The target was UPF0102 protein ENL23_02985 from unclassified Candidatus Bipolaricaulota.

Target sequence: MNRRERIGKEGERAACEYLHKEGYSLIERNWRCPFGEIDIIARDGDTLAFVEVKRRSRSGYGGAEGALTLHKQRRIVAAARMYLSQVESDLPVRFDLVAIEKGRLSLFKSAFELEDRCTPTL

Starting binder sequence: MSKKSMLFALKQMKILVTGMEPEIKGAKKDKKFQKLKSEFEKKGKEFLENINAPYKITEKKFKELFKVYQKIEKYHDEKQAQ

Computed backbone of the complex, before any changes:
């Protein structure tokens, strides 16, 4: 069994339960598009939250926040935009992170922003 | 996947490729990156030229385009890993 596969499977389940207790309403899990997968899509009141689940390592000191590189953030945003194009939502959107460390879950709301990078030739 | 979704995905691929370029050290002088970027632009044009073709043809052109995008993404990942 691949360590990465085990961590992803266990962490996602725990994150869903944690978010439910925090008052989120789950909409989708493991939503896939060509750009990748969104772990959890949920509503936090009037906000549509795209949630990434990440296991933090103690040996990752100094690099823990860098675990979501700018490129990875762009991939998540692209996937979110694909989702939004299909469901026609007018809700404000937010990108959240659930970090897991030694079984402890931490929620970081607005962990990164929807970047407005100019690409006028699209 | 609808043709509308394919067009939106092309828009997203262009944004992502544009963002990857400054993250590749020496990208302007990197012959492999420049070749992949040129191929991506070519396949994007071919996909757009076939947007009104029968669905199977349009889908084939989209898949060819996306394969080139994936090569760029893989090359970018290799450069980040050193």
């Amino acid at each position: 069994m691949n360590r990465r596969e085990r961590i992803g499977k266990e962490g996602e389940r725990a994150a869903c339960e944690y978010l439910h207790k925090e008052g989120y309403s789950l909409i989708e899990r493991n939503w896939r598009c060509p750009f990748g997968e969104i772990d959890i899509i949920a509503r936090d009141g009037d906000t549509l939250a795209f949630v990434e689940v990440k296991r933090r390592s103690r040996s990752g000191y100094g690099g823990a926040e860098g675990a979501l590189t700018l490129h990875k953030q762009r991939r998540i945003v692209a996937a979110a935009r694909m989702y939004l194009s299909q469901v026609e939502s007018d809700l404000p959107v937010r990108f959240d992170l659930v970090a897991i460390e030694k079984g402890r879950l931490s929620l970081f709301k607005s962990a990164f922003e929807l970047e407005d990078r100019c690409t006028p030739t699209l | 996947m609808s043709k509308k979704s394919m067009l939106f995905a092309l828009k997203q691929m262009k944004i992502l490729v544009t963002g990857m370029e400054p993250e590749i050290k020496g990208a302007k002088k990197d012959k492999k990156f420049q070749k992949l970027k040129s191929e991506f632009e070519k396949k994007g044009k071919e996909f757009l030229e076939n947007i009104n073709a029968p669905y199977k043809i349009t889908e084939k052109k989209f898949k060819e385009l996306f394969k080139v995008y994936q090569k760029i993404e893989k090359y970018h990942d290799e450069k980040q890993a050193q």

All structures and binding effects described here, however plausible, were computed rather than measured.

## Round 1

The binder received p.Met1Gln + p.His76Asp. Met1 had rested on target Pro34, and His76 on target His71. With these mutations in the sequence, predicted affinity was lower. The variant could not be placed reliably, so its contacts were unknown. Both positions may have lost useful packing surface.

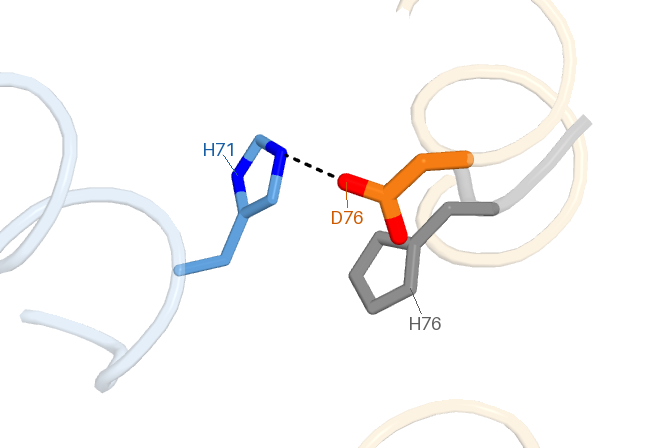
Binder p.His76Asp beside target His71, with the old side chain in gray, the new one in orange and target residues in blue. The close-ups each come from a single predicted structure, whose polar contacts are dashed; the discussion ignores those that don't recur across predictions.

## Round 2

In p.Met20Glu + p.Asp77Asn, the binder's methionine had packed against target His71 and its aspartate had formed a salt bridge with target Arg75. Predicted binding was about level with the baseline, which was retained. Glu20 only grazed target Arg74, while Asn77 packed against and hydrogen-bonded to His71, perhaps offsetting the lost contacts.

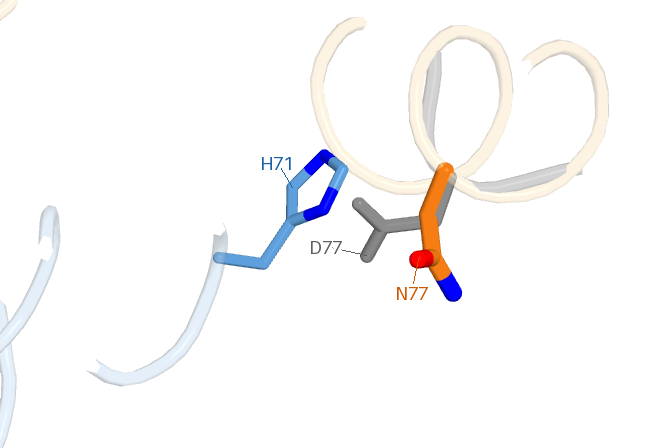
Binder p.Asp77Asn near target His71, with the old binder superposed on the new pose.

## Round 3

Next came p.Lys11Glu + p.Met13Gln + p.Glu23Gln, all in the binder's first helix. Lys11 had no stable partner, Met13 lay against target Phe35, and Glu23 paired with target Arg74. The set greatly weakened predicted binding, and no dependable pose emerged. A polar amide beside the phenyl ring and the loss of the charge facing Arg74 were both plausible causes.

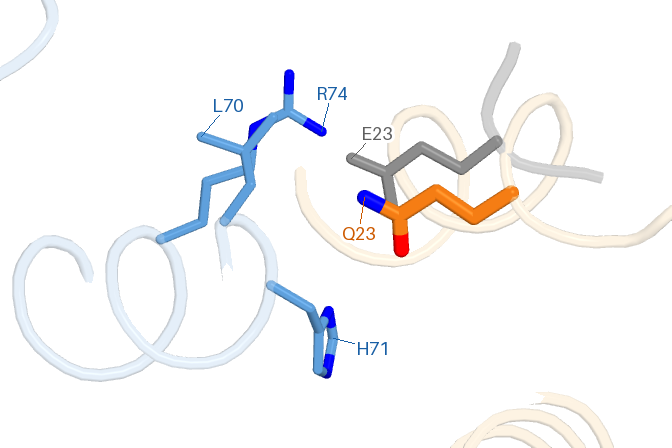
Binder p.Glu23Gln with target Leu70, His71 and Arg74.

## Round 4

The mutations were p.Ala9Arg + p.Glu23Asn + p.Asp77Gln. Binder Ala9 had packed against target Phe35 and Met82, while Glu23 and Asp77 bridged to target Arg74 and Arg75, respectively. Once these were introduced, predicted affinity fell sharply, and the binding mode was uncertain. A long, charged arginine probably fitted poorly in the alanine's nonpolar site, although removing the acids could also have contributed.

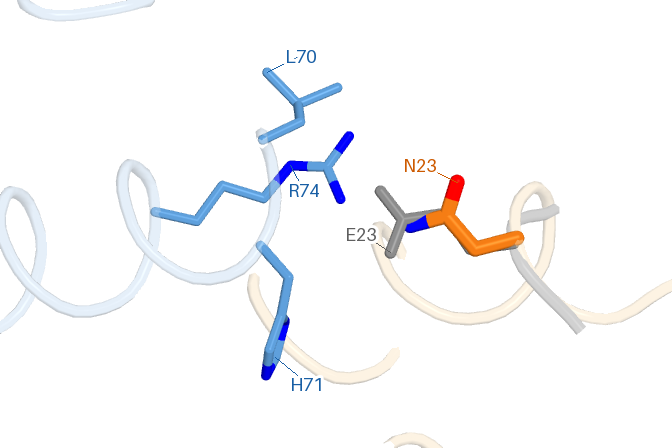
Binder p.Glu23Asn with target Leu70, His71 and Arg74, the variant superposed on the earlier design's pose.

## Round 5

This round combined p.Met1Glu + p.Lys14Arg + p.Glu73Asp. Binder Met1 had contacted target Pro34, Lys14 had brushed target Thr121 and Leu122, and Glu73 had both packed and ion-paired with target Arg75. Computed binding was down against the baseline. With no reliable pose, poorer packing at position 1 and shorter reach at position 73 remained conjectures.

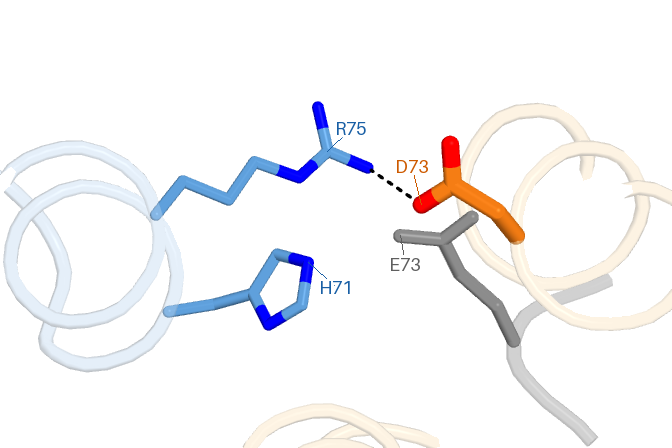
Binder p.Glu73Asp with target His71 and Arg75.

## Round 6

In p.Met1Ile + p.Phe8Trp + p.Lys14Gln, the central binder residue, Phe8, had lain across target Arg81, Met82 and Ser85. Met1 had touched target Pro34, and Lys14 had grazed the target's C-terminus. The combination weakened predicted binding considerably and left the pose unresolved. The larger indole may have crowded the target helix, but its effect was not isolated.

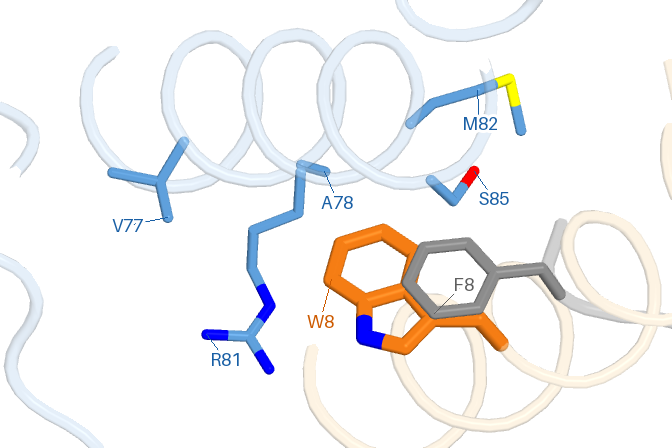
Binder p.Phe8Trp with target Val77, Ala78, Arg81, Met82 and Ser85.

## Round 7

The binder received p.Phe8Val + p.His76Tyr, replacing the ring that covered target Arg81, Met82 and Ser85 and the one that met target His71. With this pair in place, predicted affinity was much higher, and the variant became the baseline.

Val8 and Tyr76 kept their predecessors' partners, and binder Glu73 gained a hydrogen bond to His71. A compact valine may have let the helices sit together more comfortably, while tyrosine offered His71 a broader aromatic face. Neither mutation could be credited alone.

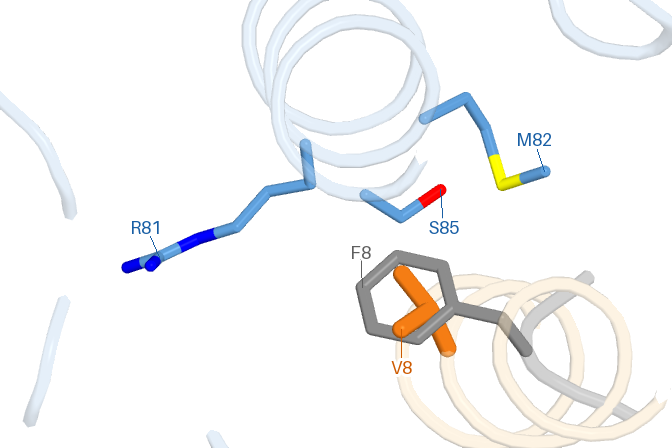
Binder p.Phe8Val with target Arg81, Met82 and Ser85.

## Round 8

The next set was p.Met20Leu + p.Leu48Ser + p.Glu73Arg. Binder Met20 had packed on target His71, and Leu48, in the second helix, had skimmed target Leu122. Glu73 had engaged both His71 and target Arg75. Predicted binding was far below the baseline.

Leu20 and Arg73 preserved the His71 contacts, but Arg73 placed a positive charge beside Arg75, making repulsion a likely explanation. Ser48 had no stable target contact, and binder Met1 lost the packing on target Met82 that it had in the baseline.

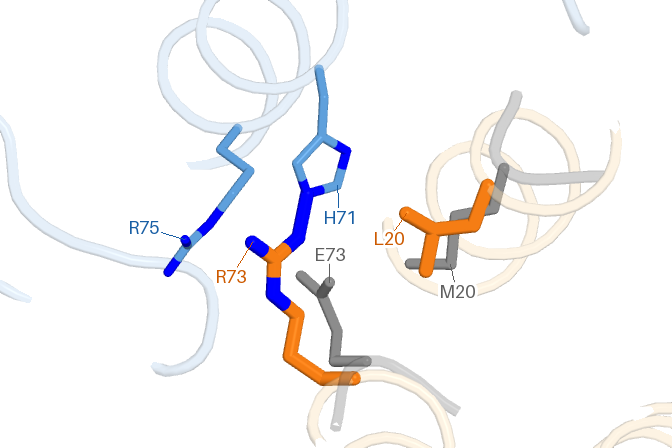
Binder p.Glu73Arg and p.Met20Leu with target His71 and Arg75.

## Round 9

In p.Val8Ala + p.Lys71Glu + p.Tyr76His, binder Val8 had contacted target Arg81, Met82 and Ser85, binder Lys71 had no steady partner, and Tyr76 had met target His71. These mutations weakened predicted binding.

Ala8 reached only Met82, His76 still met His71, and Glu71 stayed out of contact. Binder Met1 and Ser5 lost contacts, while Lys4, Leu16 and Gly19 gained others. Alanine may have been too small, or histidine a poorer partner than tyrosine, or both.

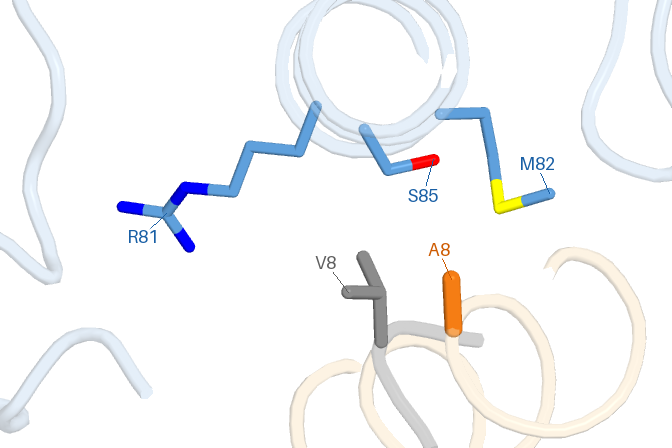
Binder p.Val8Ala with target Arg81, Met82 and Ser85.

## Round 10

The binder received p.Ser5His + p.Glu23Asp + p.Glu73Asp. Ser5 had hydrogen-bonded to target Ser85, Glu23 had paired with target Arg74, and Glu73 had bonded to target His71 and Arg75. With these changes, predicted affinity was lower.

Both aspartates kept those interactions, and the backbone of binder Gly19 gained a hydrogen bond to Arg74. His5 instead leaned on target Gln86, while binder Met1 and Val8 lost target Met82 and Arg81, respectively. The bulkier histidine may have displaced this end of the helix, but the contacts did not settle the cause.

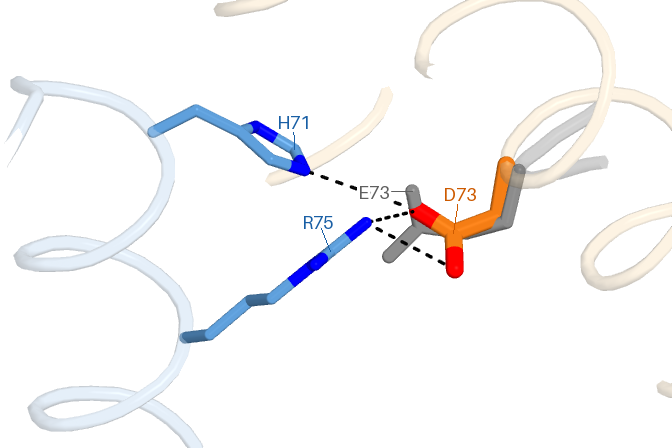
Binder p.Glu73Asp with target His71 and Arg75.

## Round 11

The pair p.Ser5Ala + p.Ile57Lys altered the binder's hydrogen-bonding partner for target Ser85 and a third-helix residue with no stable target contact. Computed binding was essentially flat, so the baseline stood. Ala5 lightly touched target Met82 and Ser85, and Lys57 found no partner, suggesting that the serine's hydrogen bond contributed little.

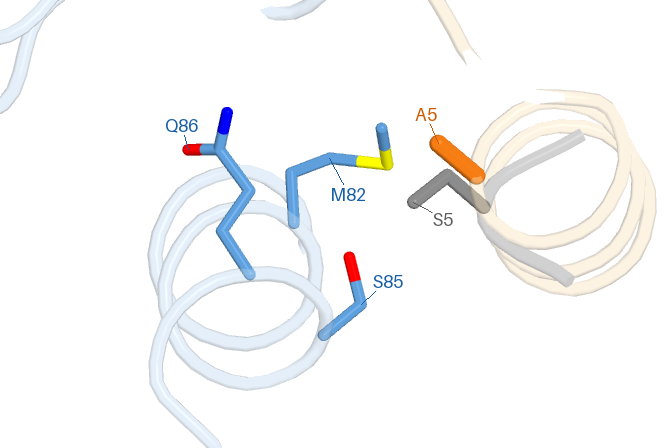
Binder p.Ser5Ala with target Met82, Ser85 and Gln86.

## Round 12

The mutations were p.Met1His + p.Ala9Lys + p.Glu23Leu. Binder Met1 had packed on target Met82, Ala9 on target Phe35 and Met82, and Glu23 had paired with target Arg74. The set severely weakened predicted binding, and no trustworthy pose was obtained. As in round 4, a long cation at position 9 coincided with loss of the acid at 23, so the likely penalties could not be separated.

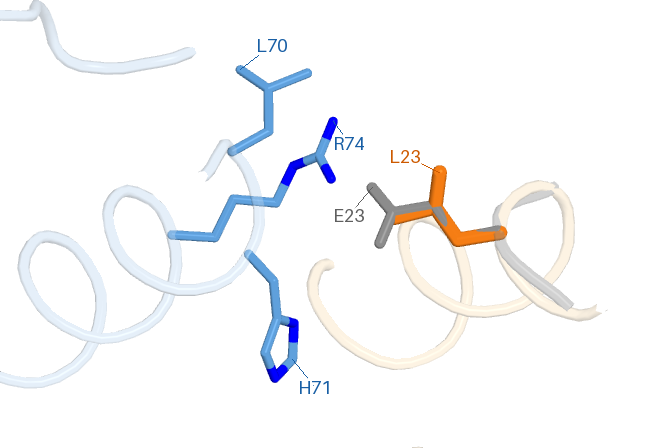
Binder p.Glu23Leu with target Leu70, His71 and Arg74, the variant superposed on the earlier design's pose.

## Round 13

In p.Pro22Ser + p.Glu23Asp + p.Lys25Pro, binder Glu23 had bridged to target Arg74. Neither Pro22, in the first helix, nor Lys25, in the following loop, had steadily contacted the target. Once these mutations were present, predicted affinity was higher, and the variant became the baseline.

Asp23 retained the salt bridge, Ser22 grazed Arg74, and Pro25 made no stable contact. The Gly19 backbone hydrogen-bonded to Arg74, and binder Lys4 paired with target Glu88. The Met1–Met82, Ser5–Ser85 and Val8–Arg81 contacts (binder first) disappeared. Moving proline from helix to loop may have improved the local backbone geometry. Asp23 and the Gly19 bond had also appeared in round 10, so they did not guarantee a gain.

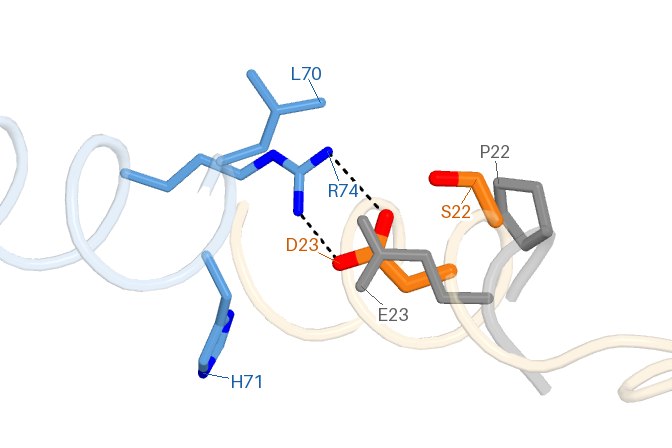
Binder p.Glu23Asp and p.Pro22Ser with target Leu70, His71 and Arg74.

## Round 14

The binder received p.Ser5Ala + p.Ile57Lys + p.Lys71Glu. Ser5 by then only skimmed target Met82, Ser85 and Gln86, and the other residues had no steady partners. Predicted binding was about even with the baseline, which was kept. Ala5 brushed Met82, while Lys57 and Glu71 remained unengaged. Tolerance of the charge reversal suggested that binder positions 8 and 76 had been more relevant in round 9.

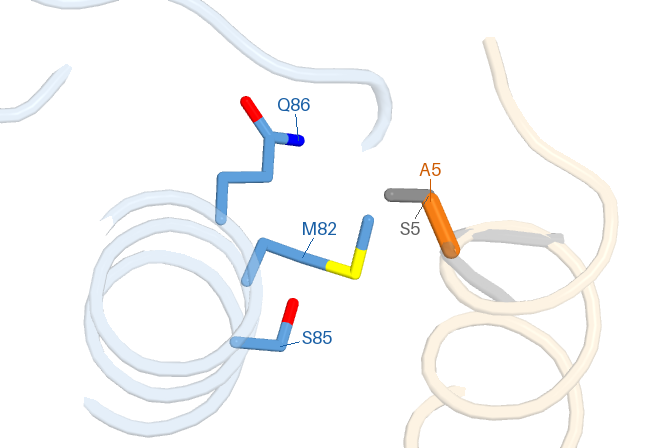
Binder p.Ser5Ala with target Met82, Ser85 and Gln86.

## Round 15

In p.Met13Val + p.Asp23Glu + p.Phe66Arg, binder Met13 and Phe66 had packed on the target loop at Phe35 and Pro34, respectively, and Asp23 had paired with target Arg74. The combination weakened predicted binding.

Each replacement kept its partner, and Glu23 also reached target Leu70. Binder Phe62 gained Pro34 and Glu73 regained its bridge to target Arg75, but Leu16 left Phe35 and Lys4 lost target Glu88. Smaller or charged side chains may have covered the nonpolar loop less well, although no mutation was isolated.

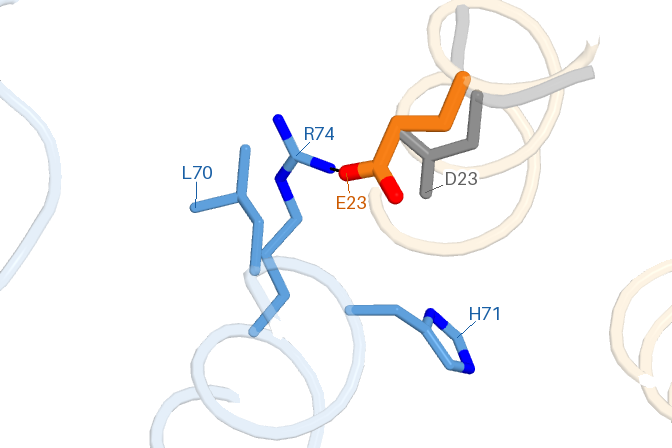
Binder p.Asp23Glu with target Leu70, His71 and Arg74.

## Round 16

The pair p.Ser5Ala + p.Ile57Lys was applied to the current baseline, where binder Ser5 lightly touched target Met82, Ser85 and Gln86, and Ile57 had no stable partner. With both in the sequence, predicted affinity was roughly unchanged, and neither was carried forward. Ala5 grazed Met82 and Lys57 made no lasting contact, consistent with peripheral roles.

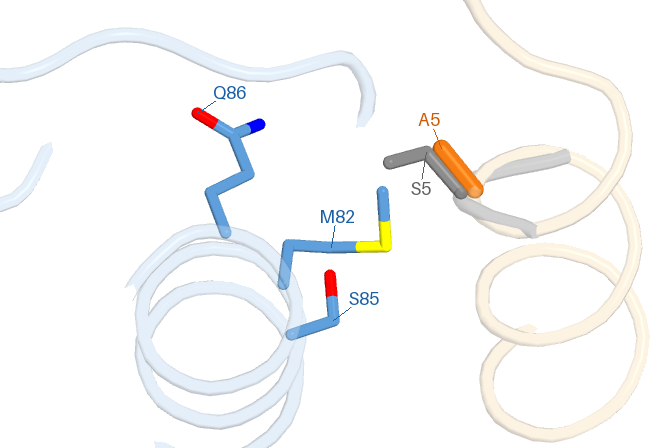
Binder p.Ser5Ala with target Met82, Ser85 and Gln86.

## Round 17

In p.Gly19Ala + p.Asp23Ala, both binder residues had engaged target Arg74, Gly19 through a backbone hydrogen bond and Asp23 through a salt bridge. Computed binding was down against the baseline.

Ala19 merely packed on Arg74, Ala23 had no steady contact, and binder Lys4 lost target Glu88. Binder Met1 and Ser5 recovered their contacts with target Met82 and Ser85. These gains apparently did not replace the polar bonds to the arginine.

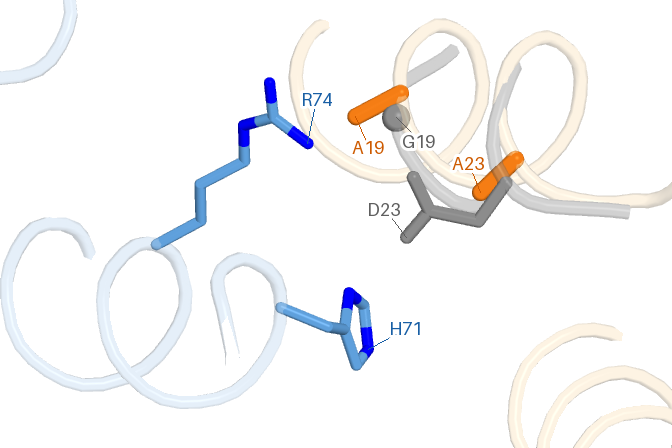
Binder p.Gly19Ala and p.Asp23Ala with target His71 and Arg74.

## Final design and target preferences

The best design came from round 13 and carried p.Phe8Val + p.Pro22Ser + p.Glu23Asp + p.Lys25Pro + p.His76Tyr. It had a confidently modelled interface and was predicted to bind far better than the starting binder.

Final binder sequence: MSKKSMLVALKQMKILVTGMESDIPGAKKDKKFQKLKSEFEKKGKEFLENINAPYKITEKKFKELFKVYQKIEKYYDEKQAQ

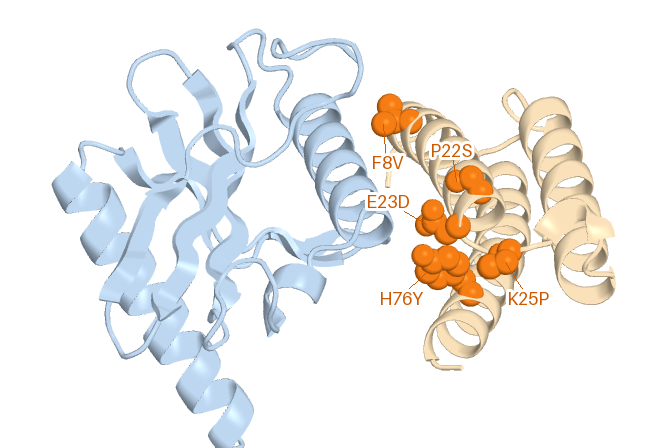
The final complex, with the target in pale blue, the binder in pale orange and side chains differing from the start as orange spheres.

The predictions favored largely nonpolar cover for the target's Pro34–Phe35 loop and the helix face bearing Ala78 and Met82. Binder Met1, Ala9, Gln12, Met13, Leu16, Phe66 and Tyr69 supplied this packing, with a small side chain apparently preferred at position 9. At position 8, against target Met82 and Ser85, the best designs had a medium-sized valine, together with Tyr76 against target His71.

The target's basic helix face favored acidic partners. Arg74 was best served by binder Asp23 and the Gly19 backbone, and every variant lacking an acid at 23 had weaker predicted binding, though each carried other mutations. Glu73 hydrogen-bonded to target His71 near Arg75, Met20 added packing, and Lys4 paired with target Glu88. Alanine at binder position 5, lysine at 57 and glutamate at 71 were tolerated.

On the evidence of these combined mutations, the predictions favored avoiding long cations at binder position 9, tryptophan or alanine at 8, polar or charged replacements facing Pro34 and Phe35, a neutral residue at 23, and a positive charge at 73 beside target Arg75.